Client: I have a nanobody designed against the HTH La-type RNA-binding domain-containing protein of Emiliania huxleyi.

The target sequence is: MAEAASDSSLAPPAELVSQLGFYFSDSNLRRDRFLIRLTGADGTGAVPIETLATFNRVAAHTQDVGVIVAALRQAPGLVVSDDEQSVRRVSPLP

The starting design is: EVQLVESGGGLVQAGGSLRLSCVASGISVSKSPLAWYRQPPGNERDWVATILKSLILYADSVKGRFTVSRDNAKNTLYLQMNSLEPEDTATYYCWDKNNDIWGQGTLVTVSS

Predicted starting complex, target first:
């Protein structure tokens, strides 16, 4: 099995896409005492991508910010900023 | 093994200052998502500050009075608390997001 990884020319690992989507999901975000402080209570505040890179479950997949950006772009309901420095939910938490 | 050890709490008069320390082992304070919380006597734990790689966020109730800093050589996170008020009385905890580990806490009592 090829190492998933640091090569941003490849598709991001599916597990990374799922993990990033989970962090911001309706079922998780309200309970995440760290992320909710960044996004605000309605969930729409921007989160620095460099902060996501410090999470163990993200770092286990890659240290390459380009791969993290690619994965965030594939996660449904998220928007990466034009400068690729932050990400936010499209819709407020229900 | 990840450990966080808070210290520096004590009794101080209103208007006074204290500096709390959180010494970390098993993680790096420069690279880890961390936070300060406090628990007033008989109450739930309240958020104080969140420490990001490039930014620190503060609860509105402490903005301008509390400042977080790091000493990477000592692997220590600090909470400088100025202009203390009786409502700041609480046990203060540092928290490591990645491992969901709390320190034992350090008690701050602010007398009027």
């Amino acid at each position: 099995m090829a190492e998933a990884a640091s090569d941003s020319s490849l598709a991001p690992p599916a597990e990374l896409v799922s993990q990033l989507g989970f962090y911001f999901s309706d079922s998780n975000l309200r309970r995440d005492r760290f992320l909710i402080r960044l996004t605000g209570a309605d969930g729409t505040g921007a989160v620095p991508i460099e902060t996501l890179a410090t999470f163990n479950r993200v770092a286990a997949h890659t240290q390459d910010v380009g791969v993290i950006v690619a994965a965030l772009r594939q996660a449904p309901g998220l928007v990466v900023s034009d400068d690729e420095q932050s990400v936010r939910r499209v819709s407020p938490l229900p | 093994e990840v450990q966080l050890v808070e210290s520096g709490g004590g009794l101080v008069q209103a208007g006074g200052s204290l500096r709390l320390s959180c010494v970390a082992s098993g993680i790096s304070v420069s690279k880890s998502p961390l936070a300060w919380y406090r628990q007033p006597p008989g109450n739930e734990r309240d958020w104080v500050a969140t420490i990001l790689k490039s930014l620190i966020l503060y609860a509105d109730s402490v903005k301008g009075r509390f400042t977080v800093s790091r000493d990477n050589a000592k692997n220590t996170l600090y909470l400088q608390m100025n202009s203390l008020e009786p409502e700041d009385t609480a046990t203060y905890y540092c928290w490591d997001k990645n491992n969901d580990i709390w320190g034992q806490g350090t008690l701050v009592t602010v007398s009027s």

How does it sit?

Consultant: Every structure and binding effect here is computed by a predictive model, not measured. Numbering runs sequentially along each chain, without an antibody scheme.

The binder surrounds target Phe34 with Pro33 from CDR1, Thr50 and Leu52 from CDR2, and Trp95 and Lys97 from CDR3. Its Leu52 and Leu57 cover target Leu38. Among the polar contacts, binder Lys97 and Asp100 form salt bridges with target Asp32 and Arg33 respectively, and binder Asn98 hydrogen-bonds to target Thr54 and Asn56.

Client: Is P33L deleterious to binding?

Consultant: Yes, it is predicted to be severely deleterious. Binder Pro33 nestles against target Phe34, Thr54 and Phe55, and with leucine the complex cannot be placed reliably. Proline's compact ring may both fit this patch and stiffen CDR1.

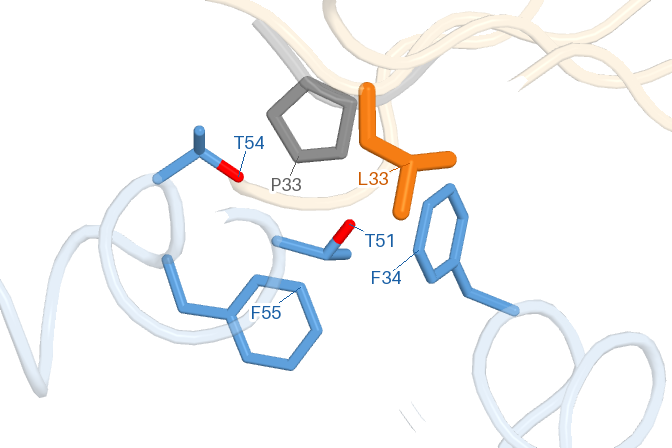
P33L overlaid on the earlier pose near target Phe34, Thr54 and Phe55, with the old side chain gray, the new one orange and target residues blue. In every panel, a dashed line is a polar contact in that particular model; the text follows the consensus of the predictions, so the two can differ.

Client: Is L57V likely to make the binder stickier?

Consultant: No, it is expected to be less sticky. Leu57 in CDR2 rests on target Leu38, which valine only grazes. The shorter side chain probably gives up useful hydrophobic contact.

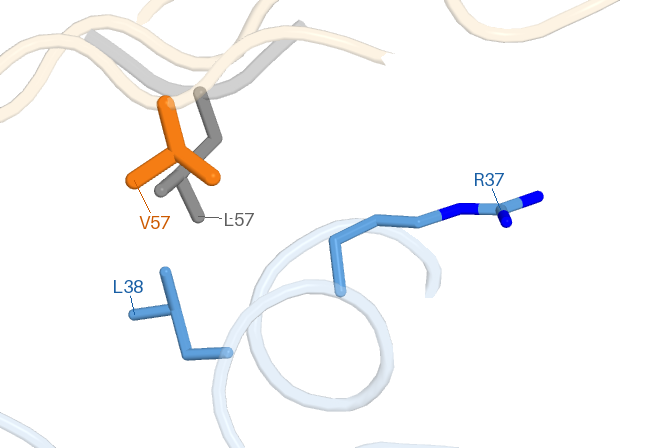
L57V beside target Arg37 and Leu38.

Client: How would you categorise P33A?

Consultant: As strongly affinity-reducing in the prediction. Where proline meets target Phe34, Thr54 and Phe55, alanine leaves the docking uncertain. Since larger and smaller replacements both lose, the ring itself seems to matter.

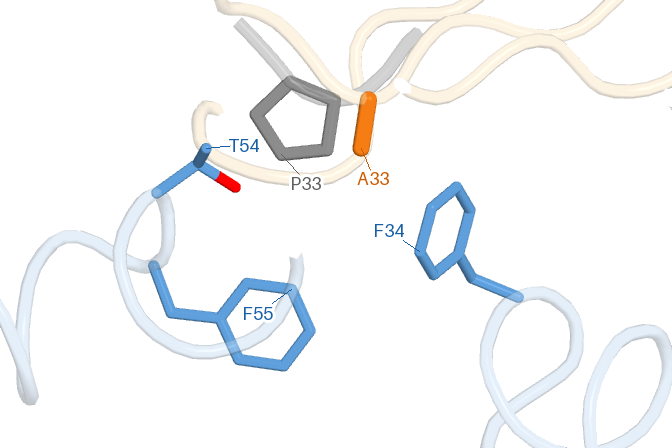
P33A with target Phe34, Thr54 and Phe55.

Client: Does S54R make this a better binder?

Consultant: Yes, it is predicted to, and this candidate becomes the current lead. Ser54 in CDR2 hydrogen-bonds to target Glu50, whereas arginine lies against that glutamate and forms a salt bridge. The complementary charge plausibly explains the gain.

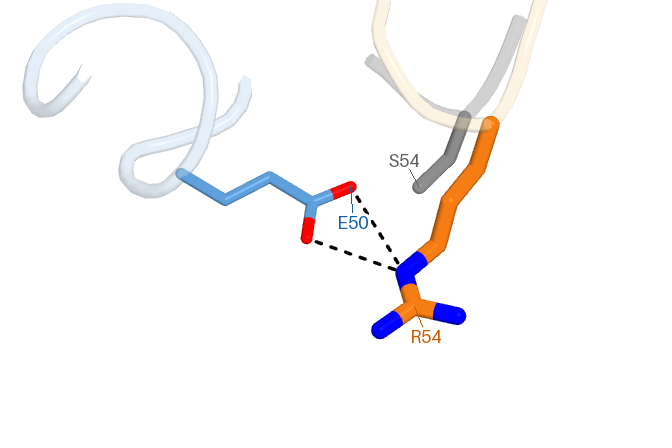
S54R next to target Glu50.

Client: Would T50D harm binding?

Consultant: Yes, predicted binding falls far below the current lead's. Aspartate keeps this CDR2 position's contact with target Phe34 and adds a salt bridge to target Arg37. Binder Tyr37 and Lys53 also gain contacts, though binder Leu57 loses target Leu38. Burying a charge beside an aromatic ring may cost more than the new contacts repay.

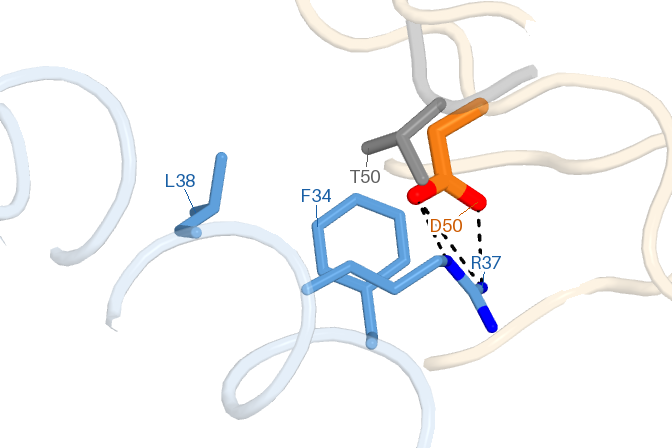
T50D among target Phe34, Arg37 and Leu38.

Client: Should I expect a stickier binder from L52K?

Consultant: No, expect a much less sticky one. Binder Leu52 touches target Phe34 and Leu38, but the lysine candidate has no dependable binding arrangement. A long, charged side chain probably suits that hydrophobic patch poorly.

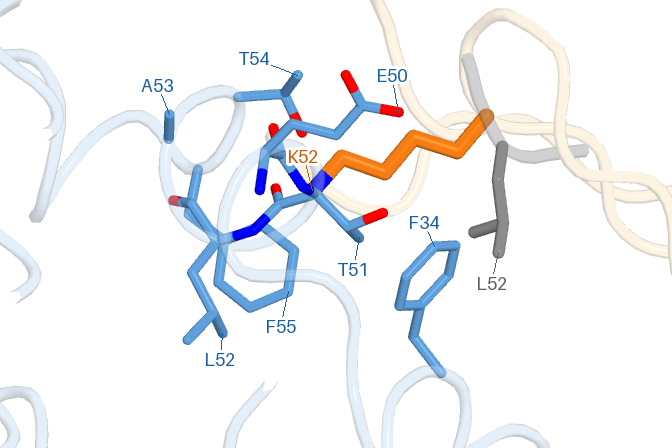
L52K overlaid on the earlier pose near target Phe34, Glu50, Thr51 and Thr54.

Client: Is K31H affinity-enhancing, affinity-reducing or affinity-neutral?

Consultant: About affinity-neutral, as modelled, so it is not kept. Either residue at this CDR1 position merely brushes target Thr54, leaving little to gain or lose.

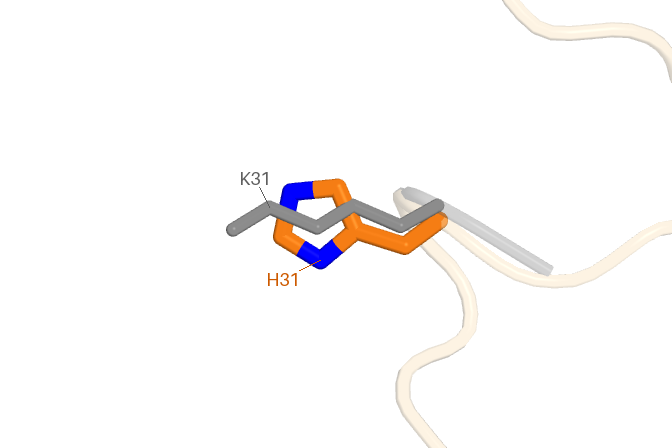
K31H, with no target residue close enough to draw.

Client: Does L34V improve the binder?

Consultant: No, it is predicted to be a far worse one. This CDR1 residue hardly reaches target Phe34 in either form, so direct contacts don't explain the drop. Other contacts shift: binder Leu52 trades target Leu38 for Thr54, and binder Lys53 leaves target Glu50. Leucine may support the loops from within.

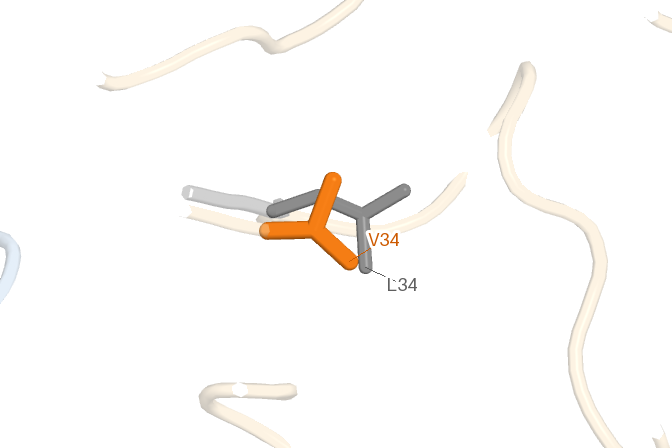
L34V, with no target residue within drawing distance.

Client: Is D100L detrimental to binding?

Consultant: Yes, heavily so in the prediction. Asp100 in CDR3 pairs with target Arg33, and with leucine no trustworthy complex emerges. Losing that salt bridge is the likely cause.

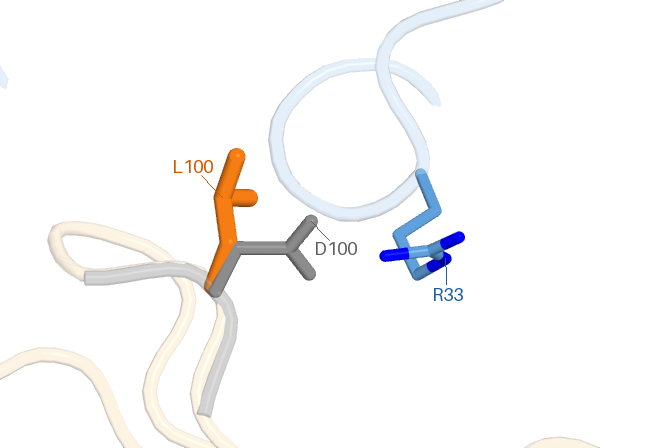
D100L overlaid on the earlier pose beside target Arg33.

Client: Is L52Y+L57Y likely to make it stickier?

Consultant: No, it is modelled as far less sticky. Both CDR2 leucines contact target Leu38, with binder Leu52 also on target Phe34, and the double tyrosine candidate cannot be docked convincingly. The rings may be too bulky, but neither substitution can be blamed alone.

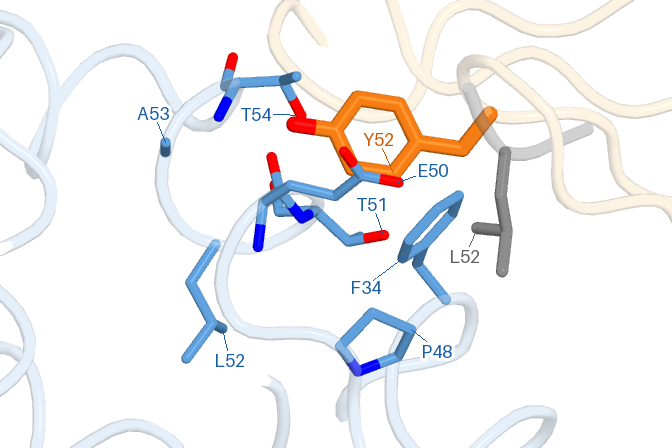
L52Y overlaid on the earlier pose near target Phe34, Pro48, Thr51 and Thr54.

Client: Which category does L52V fall into?

Consultant: Affinity-enhancing, by prediction, so it joins S54R in the current lead. Valine keeps target Phe34 and exchanges target Leu38 for Thr51 and Thr54. Binder Leu55 now reaches target Leu38 and Pro48, and binder Lys53 meets target Thr54. A smaller hydrophobic residue seems to let CDR2 settle more snugly.

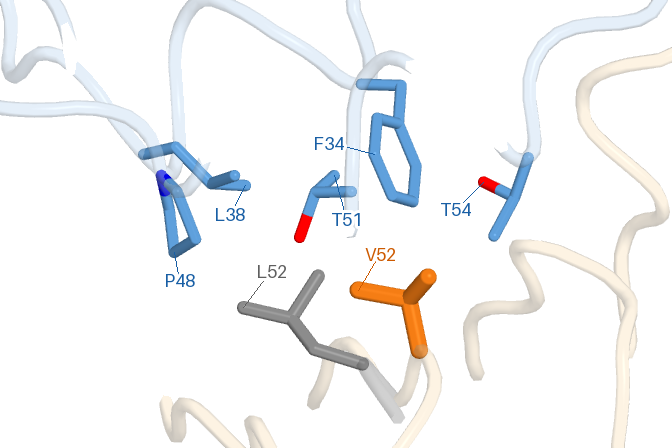
L52V among target Phe34, Leu38, Pro48, Thr51 and Thr54.

Client: Does P33A make a better binder on this background?

Consultant: No, a much worse one is predicted again. Alanine retains target Phe34 but loses target Thr54 and Phe55, which suggests that proline's ring spans the patch.

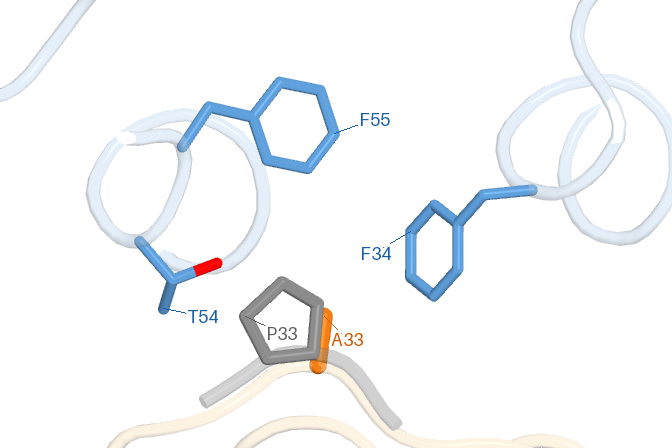
P33A near target Phe34, Thr54 and Phe55.

Client: Is T50Y deleterious?

Consultant: Yes, the computed loss is large. Like threonine, tyrosine touches target Phe34, and it adds contact with target Arg37 and a hydrogen bond to the backbone of target Arg33. However, binder Tyr37 loses target Arg33 and binder Leu55 loses target Pro48. The bigger ring may displace its neighbours.

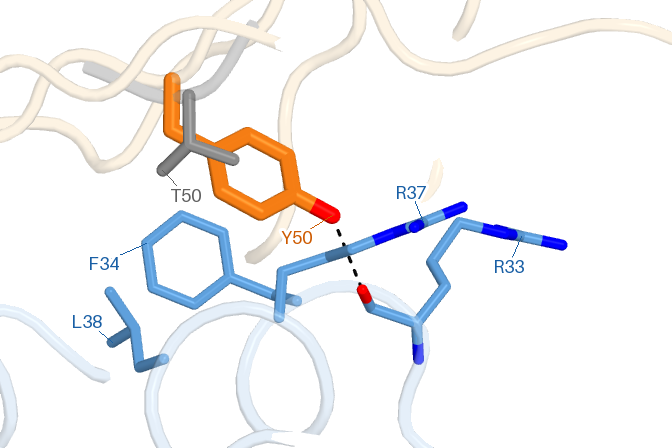
T50Y with target Arg33, Phe34, Arg37 and Leu38.

Client: Would W95E make the binder stickier?

Consultant: No, it is expected to be much less sticky. Trp95 in CDR3 lies against target Arg33 and Phe34, and glutamate leaves the binding mode unresolved. A negative charge near arginine apparently cannot replace a broad aromatic surface.

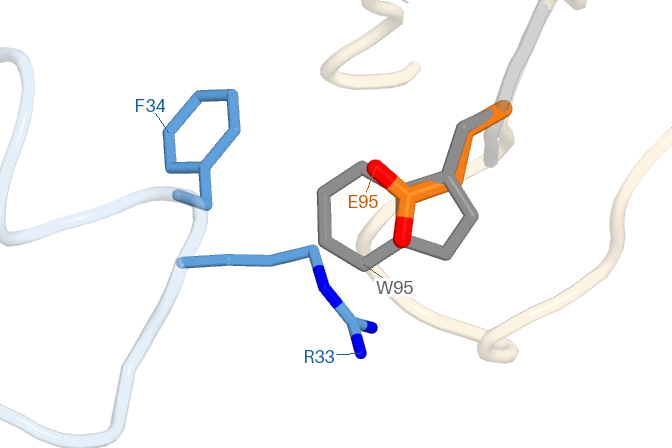
W95E overlaid on the earlier pose beside target Arg33 and Phe34.

Client: How do you classify N99H?

Consultant: As roughly neutral for predicted affinity, so the current lead stands. Asparagine and histidine at this CDR3 position both just skim target Asn56.

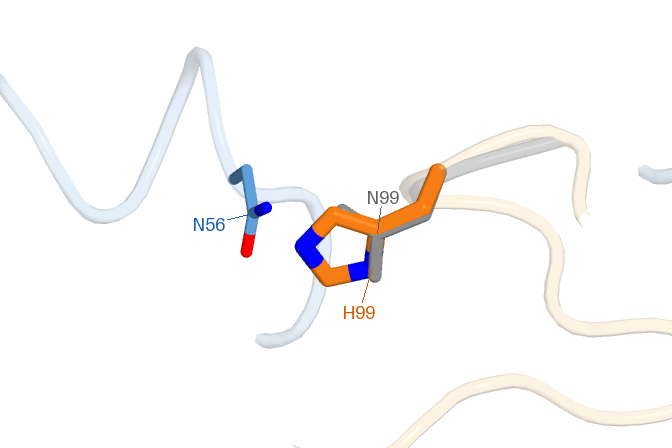
N99H near target Asn56.

Client: Is the binder better with N98Y?

Consultant: No, it is computed to be far worse. Asn98 in CDR3 hydrogen-bonds to the target backbone at Thr54 and Asn56 and to the Asn56 side chain, while touching target Phe55. Tyrosine yields no reliable placement, probably because it cannot reproduce the small amide's bonding geometry.

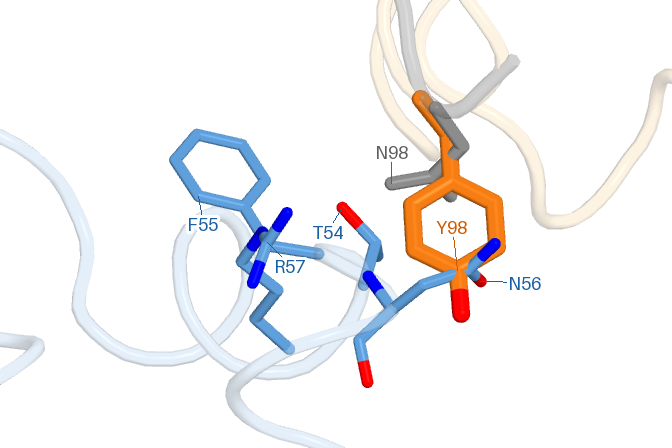
N98Y overlaid on the earlier pose near target Thr54, Phe55, Asn56 and Arg57.

Client: Is K53L+K97Y deleterious to binding?

Consultant: No, it is predicted to be advantageous, and both substitutions are kept. Leu53 in CDR2 touches target Glu50 and Thr54, as lysine does. In CDR3, Lys97 by now lacks its initial salt bridge; tyrosine keeps target Phe34 and Phe55 and adds packing and a hydrogen bond with target Asp32. Binder Tyr37 and Trp102 lose target Arg33. The new tyrosine contacts may help, but the credit belongs to the pair.

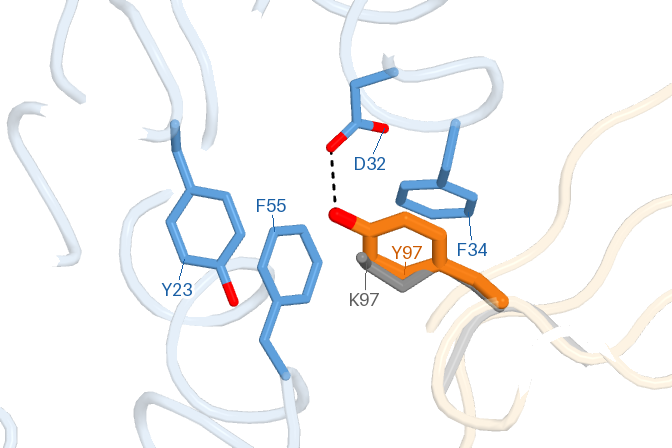
K97Y among target Tyr23, Asp32, Phe34 and Phe55.

Client: Which design is best overall?

Consultant: The one carrying L52V+K53L+S54R+K97Y. It is predicted to bind far better than the start, with a confidently modelled interface.

Its sequence is: EVQLVESGGGLVQAGGSLRLSCVASGISVSKSPLAWYRQPPGNERDWVATIVLRLILYADSVKGRFTVSRDNAKNTLYLQMNSLEPEDTATYYCWDYNNDIWGQGTLVTVSS

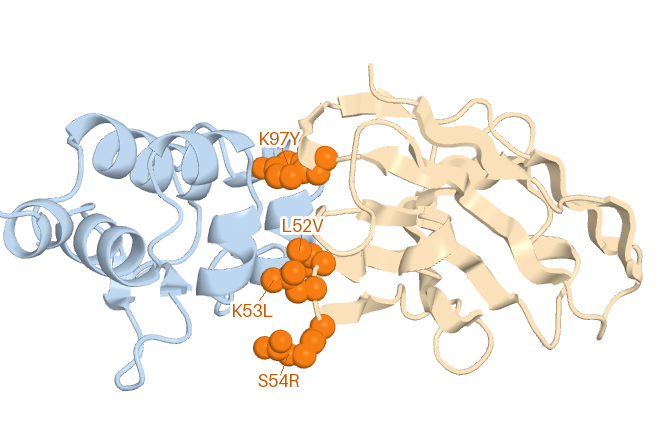
The whole final complex, with the target pale blue, the binder pale orange and the substituted side chains as orange spheres.

Client: What does this target want from a binder?

Consultant: The predictions favor a close-fitting, uncharged surround for target Phe34. On the binder, that means proline at 33, a small neutral threonine at 50, a compact hydrophobic valine at 52 and tryptophan at 95. Tyrosine at 97 is favored together with leucine at 53, while leucines at 55 and 57 cover target Leu38.

Around that core, they favor matched polar partners: binder Arg54 for target Glu50, binder Asp100 for target Arg33, and binder Asn98 for the target backbone at Thr54 and Asn56.

Binder positions 31 and 99 tolerate histidine without benefit. The predictions argue against replacing binder Pro33, Asn98 or Asp100, shortening binder Leu34 or Leu57, swapping Trp95 for an acid, or putting charge or bulk at binder positions 50 and 52, even where that adds a salt bridge or hydrogen bond.